Biochemist: The target is the SKP1 component POZ domain-containing protein from Nasonia vitripennis.

Target sequence: MYVYALLQMSQVKLVSNDGVRFTVDSEIVKKCMKTVKNLFDGLGKFEPEEEIPIPVVNGEILKKVMDWVIHHKGEPPFYQEVRDIREWDKNFLEVDDETLSDIIEAANYLEMGDLLQLCYVHTWRDK

Starting binder: SLLREIDKLMLEIGRLMHEQEDDDPEVREEFMKFIKEHEKMAKSSKSEKEKMIEALESFIKKLKQ

In silico complex, binder last:
């Protein structure tokens, strides 16, 4: 009972532009999404259960971004040049150009610098 | 939007560098500078975004020579 309540208090909901909801640990998303971190820091009174709308992408793209976030648990690749891209990240980015552009748009809105860097270095190195 | 245009130009540069097998350290260094500058573009002014677009287009032109 109390473990469940604690998980709910530490979580946030992200809502895609077509209404798909993703519940995630607030500490994980604050590490990799500066937009979310700034909301928590700037408002100071943000309710733990409040929904954060993500108007730039649909649920399919937001799910893909959240899969990446959850896989890395807020600790994305730390190599200086992203030279040694992990196999999981390579598979994650094996998408068509339209999907990659949508992922980049989500990463821009959420200010996910590590994901942006991964996306651009991928097009250069791993095509 | 201007951010979307920047994203498209960044992707095109990556593809051109890959296709040309460009190992020129100056080209690589300049691309990495654009990647780093891109991190700032979400909060930049319209004028700053337009300047970045011009720089990216100029860089693409040089790569195509």
């Amino acid at each position: 009972m109390y473990v469940y309540a604690l998980l709910q208090m530490s979580q946030v909901k992200l809502v895609s532009n077509d209404g798909v909801r993703f519940t995630v640990d607030s500490e994980i998303v604050k590490k990799c999404m500066k937009t979310v971190k700034n909301l928590f820091d700037g408002l100071g009174k943000f309710e733990p259960e409040e929904e954060i709308p993500i108007p730039v992408v649909n649920g399919e793209i937001l799910k893909k971004v959240m899969d990446w976030v959850i896989h890395h648990k807020g600790e994305p690749p730390f190599y200086q040049e992203v030279r040694d891209i992990r196999e999981w990240d390579k598979n994650f980015l094996e998408v068509d150009d339209e999907t990659l552009s949508d992922i980049i748009e989500a990463a821009n809105y959420l200010e996910m610098g590590d994901l942006l860097q991964l996306c651009y270095v991928h097009t250069w190195r791993d095509k | 939007s201007l951010l979307r245009e920047i994203d498209k130009l960044m992707l095109e540069i990556g593809r051109l560098m890959h296709e040309q097998e460009d190992d020129d350290p100056e080209v690589r260094e300049e691309f990495m500078k654009f990647i780093k500058e891109h991190e700032k573009m979400a909060k930049s002014s319209k004028s700053e975004k337009e300047k970045m677009i011009e720089a990216l287009e100029s860089f693409i032109k040089k790569l195509k020579q």

Structural biologist: All the structures and changes in binding here are predictions, not measurements.

Biochemist: Gain, loss or no change from the binder swaps H18N and P25E?

Structural biologist: A predicted loss, so the starting design stays as the template. H18, in the first helix, lies against target W124 and K127 and hydrogen-bonds to the W124 backbone. P25, in the second helix, has no steady contact. The variant's position is uncertain, so neither swap can be singled out.

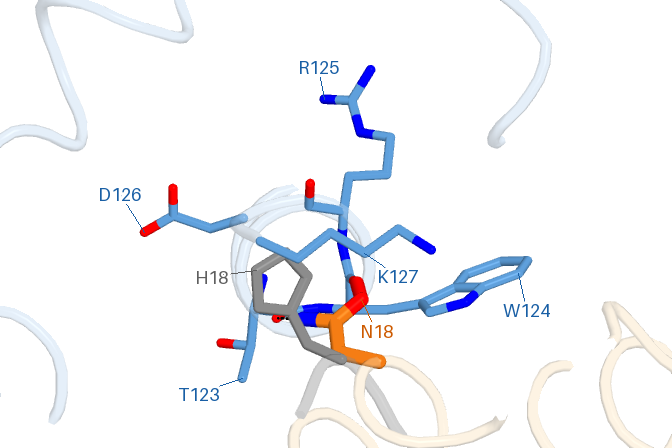
H18N near target W124 and K127, with the old side chain gray, the new one orange and target residues blue. These views use one predicted model apiece and draw its polar contacts as dashes; the discussion ignores those that don't recur across predictions.

Biochemist: Would M10P with H18E make a stronger or weaker candidate?

Structural biologist: Much weaker, the prediction says, with no reliable placement. M10 normally rests on target Y120. Proline probably disrupts the first helix, though putting a charge at 18 may also contribute.

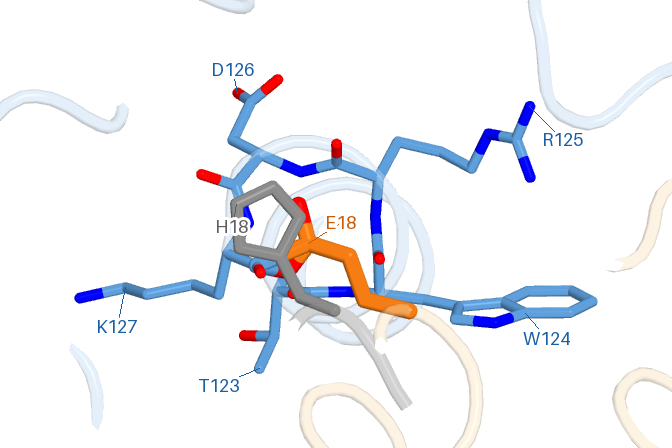
H18E beside target W124 and K127.

Biochemist: Is binding worse or better with L11I and R15E?

Structural biologist: Neither; it is predicted to be about the same. Isoleucine keeps leucine's contacts with target I104 and T123 but loses Y120. Position 15 trades one like-charge neighbor, target K127, for another, D97, so possible repulsion remains.

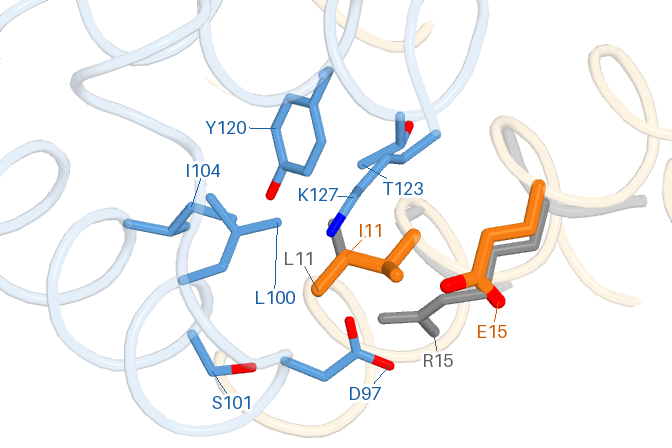
L11I and R15E among target D97, I104, Y120, T123 and K127.

Biochemist: Gain or loss from L11A and E39W?

Structural biologist: A large predicted loss, and the binding geometry is unresolved. Alanine is probably too short to fill leucine's place among target I104, Y120 and T123. E39, in the second helix, lies against target G113, where tryptophan may not fit.

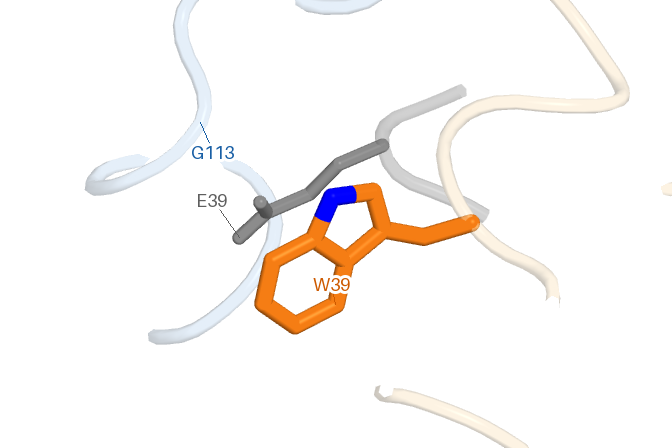
E39W by target G113, overlaid on the earlier design's pose.

Biochemist: Is the M10I, A42R variant a stronger or weaker candidate?

Structural biologist: Weaker in the prediction, and not placed with confidence. Branched isoleucine may not reproduce methionine's fit against target Y120. A42, in a loop, only grazes target N108 and E111. Arginine might seem suited to that glutamate, but the pair shows no benefit.

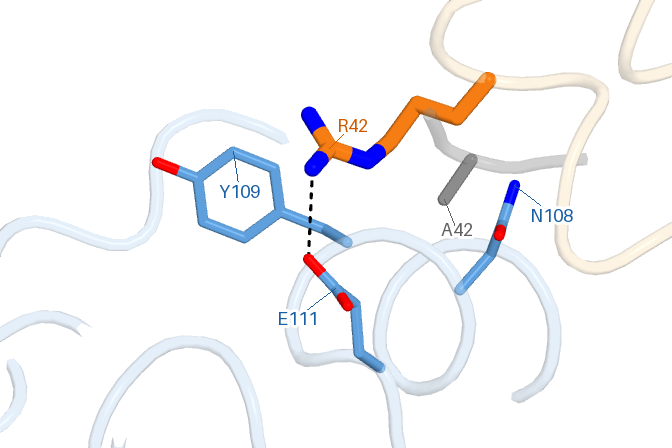
A42R near target N108, Y109 and E111.

Biochemist: Worse or better with R4F and H38Y?

Structural biologist: Far worse, as modelled, with no dependable pose. R4, early in the first helix, forms salt bridges with target D102 and E105, which phenylalanine cannot do. H38, in the second, touches target L116 and Y120 and hydrogen-bonds to Y120; the larger tyrosine could crowd that spot.

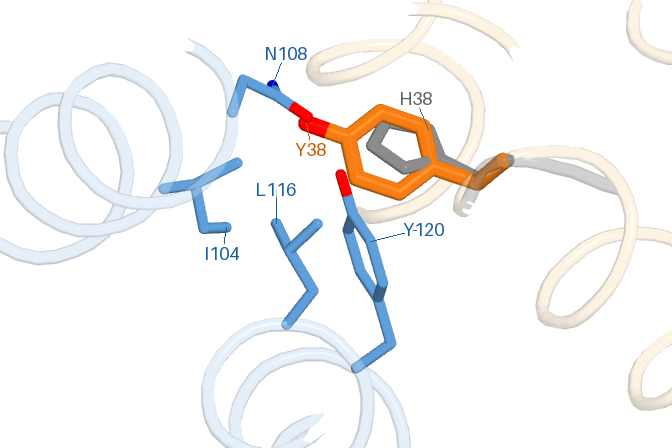
H38Y among target N108, L116 and Y120, overlaid on the earlier design's pose.

Biochemist: Gain, loss or no change from D7S and K43R?

Structural biologist: A large predicted gain, and this design becomes the template. In the first helix, serine keeps the contact with target I104 but gives up aspartate's hydrogen bonds to N108 and Y120. In the loop, R43 retains lysine's salt bridge to target E111. Binder R4 now also touches target S101, and the binder's H38 backbone hydrogen-bonds to target N108. Perhaps shedding a charge beside nonpolar I104 lets the helices settle better, but the two swaps cannot be separated.

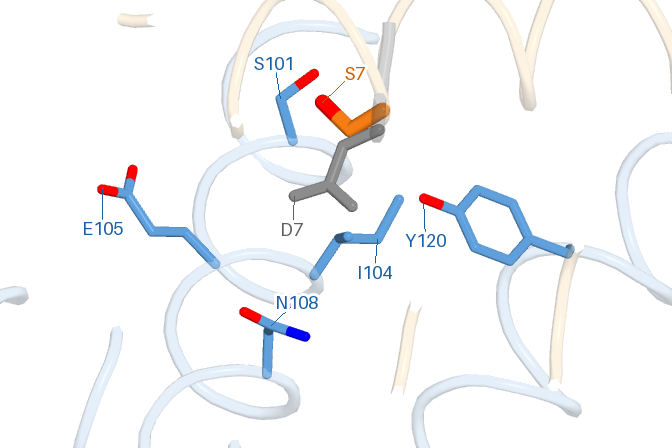
D7S beside target I104, N108 and Y120.

Biochemist: Would L11Q with G14W be stronger or weaker?

Structural biologist: Much weaker, by prediction, and its placement is unclear. In this template L11 nestles among target L100, I104, Y120 and T123, a largely nonpolar patch that probably suits glutamine poorly. G14, a turn further along, skims target T123 and W124 and may have no room for tryptophan.

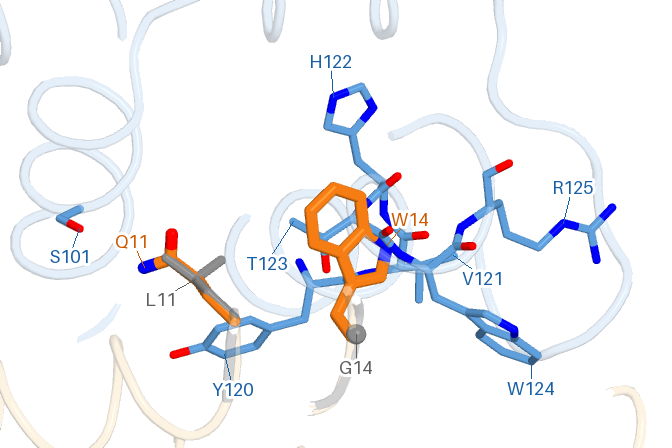
L11Q and G14W near target Y120, T123 and W124, overlaid on the earlier design's pose.

Biochemist: Is binding worse or better with L11D and I35M?

Structural biologist: It is predicted to be far worse, without a trustworthy pose. Aspartate would bring a charge into that same nonpolar patch, which is usually costly. Methionine also changes the shape at 35, where isoleucine meets target Q117 and Y120 from the second helix.

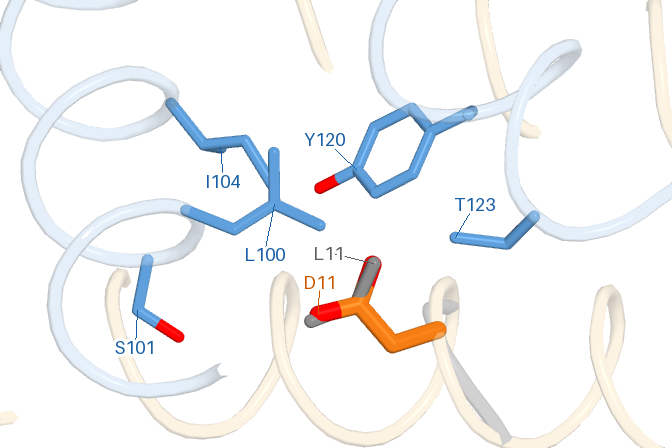
L11D among target L100, I104, Y120 and T123, overlaid on the earlier design's pose.

Biochemist: Gain or loss from H18L and I35S?

Structural biologist: A large computed loss, leaving the binder's position in doubt. Leucine cannot make histidine's hydrogen bond to the target W124 backbone, and small, polar serine would probably leave a gap against target Q117 and Y120.

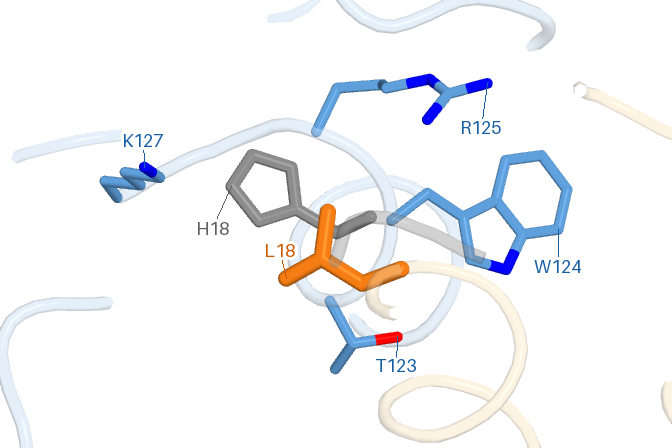
H18L near target W124 and K127.

Biochemist: Stronger or weaker with L3E and R15I?

Structural biologist: Neither; the prediction is roughly equivalent. Position 3, at the start of the first helix, just brushes target N108 either way. R15 has a salt bridge to target D97 in this template, whereas isoleucine only skims T123. Binder M32 gains contact with target V121, and the H38 backbone bond to target N108 goes. The D97 bridge appears dispensable.

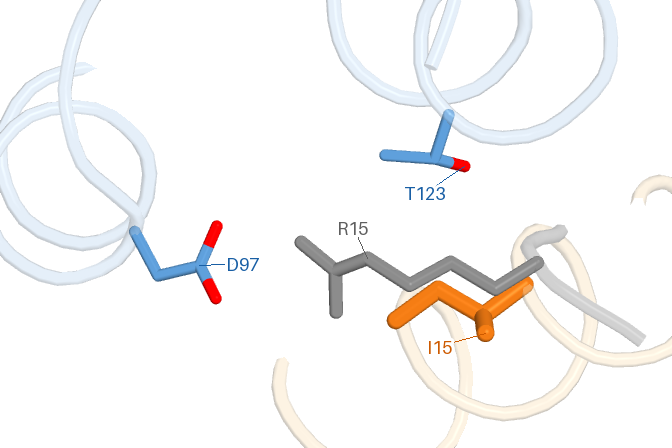
R15I near target D97 and T123.

Biochemist: Worse or better with F31V and E39Q?

Structural biologist: Neither; predicted binding hardly moves. At 31, in the second helix, valine keeps phenylalanine's contact with target W124 but loses Y120. Q39 lies against target G113 and L116 as glutamate does, so that charge seems unnecessary. Binder H18 loses target K127, but H18 and Q20 gain backbone hydrogen bonds with target R125, and binder M32 reaches W124, which may compensate.

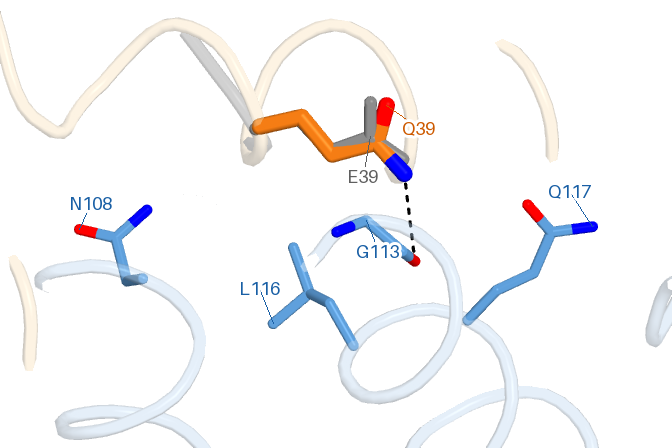
E39Q beside target G113 and L116.

Biochemist: Gain, loss or no change from G14V and K36Y?

Structural biologist: A large predicted loss, with no clear docking. K36, in the second helix, has no steady target contact, so I suspect crowding by valine near target T123 and W124. That fits the G14W design, though neither isolates position 14.

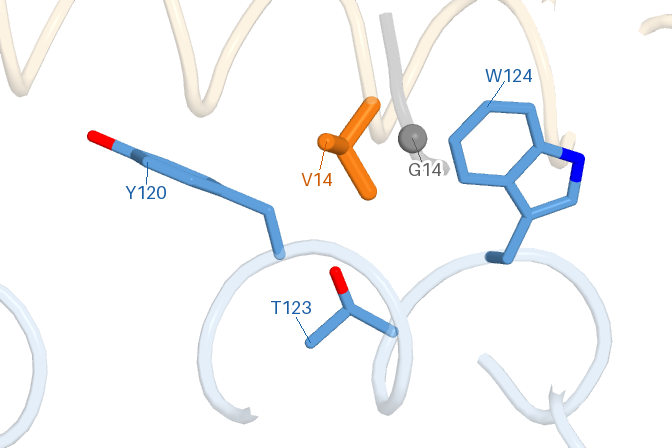
G14V near target Y120, T123 and W124.

Biochemist: Would H18T with R43L be a stronger or weaker candidate?

Structural biologist: Far weaker, as computed. Threonine exchanges histidine's contacts for hydrogen bonds to the backbone of target T123 and R125, packing against R125 and a backbone bond with K127. Binder M32 also gains target W124. But L43 only grazes target E111, and the lost salt bridge is a plausible cause, though the rearrangement at 18 could matter too.

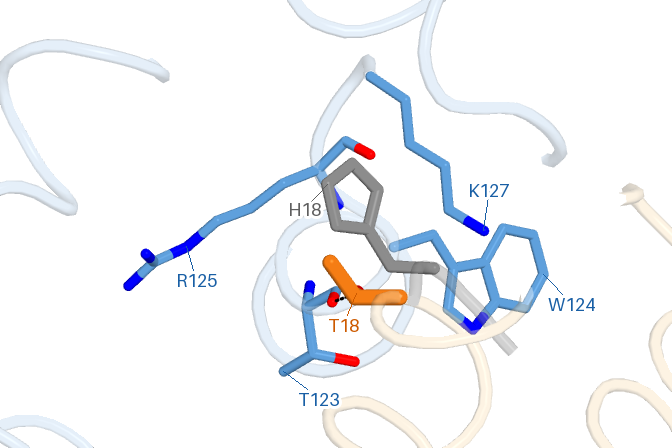
H18T among target T123, W124, R125 and K127.

Biochemist: Is binding worse or better with L3Y and E39W?

Structural biologist: Far worse in the prediction, and the pose is unreliable. L3 hardly meets target N108, while E39 sits against target G113 and L116. Both designs containing W39 fare badly and glutamine is tolerated, which suggests a size limit, although tyrosine at 3 may share the blame.

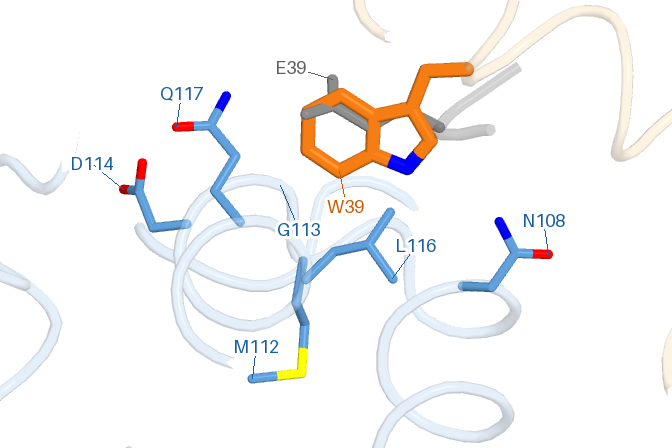
E39W near target G113 and L116, overlaid on the earlier design's pose.

Biochemist: Gain or loss from L3M and H18A?

Structural biologist: No real change is predicted. M3 stays at the fringe of target N108. Alanine still touches target W124 and K127 without histidine's hydrogen bond, and binder H38 trades its backbone bond to target N108 for packing. So the H18 bond looks optional, and its absence alone is unlikely to explain the earlier losses.

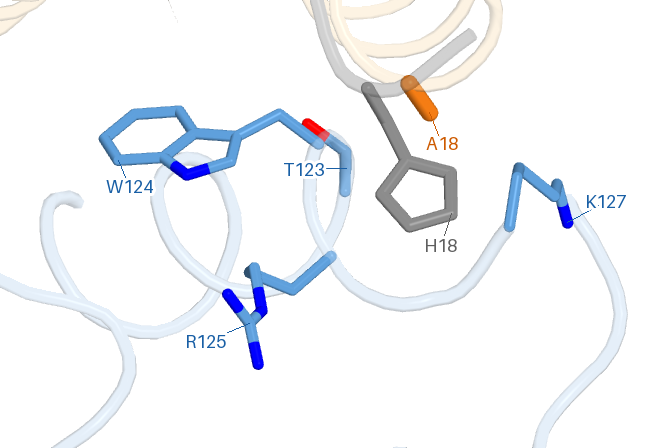
H18A beside target W124 and K127.

Biochemist: Stronger or weaker with R4I and M17I?

Structural biologist: Much weaker, by prediction, with the arrangement unresolved. Isoleucine cannot replace R4's salt bridges to target D102 and E105, echoing the R4F design. At 17, late in the first helix, it may also fit target W124 less well than flexible methionine.

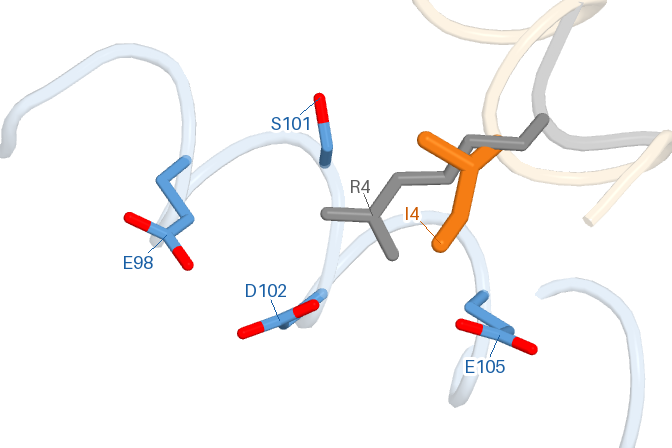
R4I near target E98, S101, D102 and E105.

Biochemist: Worse or better with H18Y and H38Q?

Structural biologist: Neither; modelled binding is about level. Y18 lies along target W124, R125 and D126, with its hydrogen bond now going to the D126 backbone. Q38 loses target L116 and the backbone bond to N108, but touches N108 and Y120 and still hydrogen-bonds to Y120, as binder S7 now does too. Glutamine seems to preserve histidine's polar role.

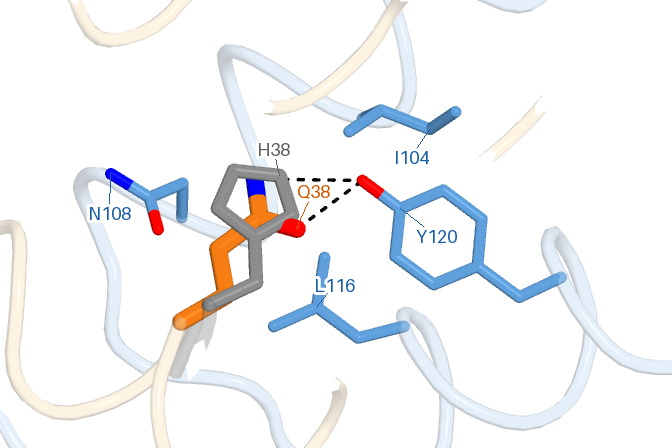
H38Q among target N108, L116 and Y120.

Biochemist: Gain, loss or no change from L11M and M32F?

Structural biologist: A predicted gain, and this becomes the template. M11 keeps leucine's contacts with target L100, I104, Y120 and T123. In the second helix, M32 only brushes target Q117 and V121, whereas phenylalanine sits against both and reaches Y79 and W124. The ring filling that surface is the likelier explanation, though M11 may contribute.

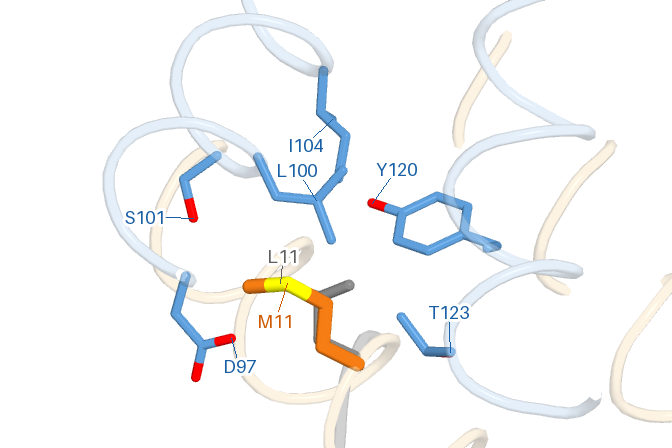
L11M among target L100, I104, Y120 and T123.

Biochemist: Which design is best overall?

Structural biologist: That last one, carrying D7S, K43R, L11M and M32F. It is predicted to bind far better than the start, with a confidently modelled interface.

Final binder: SLLREISKLMMEIGRLMHEQEDDDPEVREEFFKFIKEHEKMARSSKSEKEKMIEALESFIKKLKQ

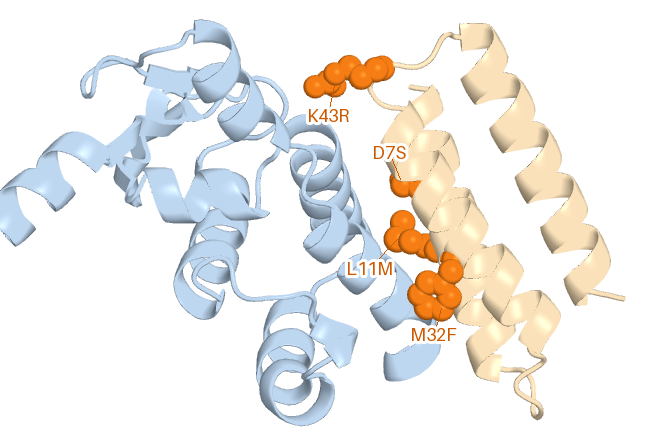
The final complex, with the target pale blue, the binder pale orange and side chains that differ from the start as orange spheres.

Biochemist: What does this target want from a binder?

Structural biologist: The predictions favor a nonpolar face around target Y120 and W124, supplied by binder M10, M17, F31, F32 and I35, with a sizeable hydrophobic residue at 11 reaching target L100 and I104. They favor positive charges on either side: R4 against target E98, D102 and E105, and R43 against E111. Histidine or glutamine at 38 can hydrogen-bond to target Y120, and small, neutral serine is favored at 7, at least alongside R43. Positions 3, 15 and 18 accept some variety.

Since the swaps come in pairs, the cautions are inferences: avoid proline within the first helix, very small or polar residues at 11, changes to I35, added bulk at 14, large aromatics at 38 or 39, and loss of the positive charge at 4 or 43.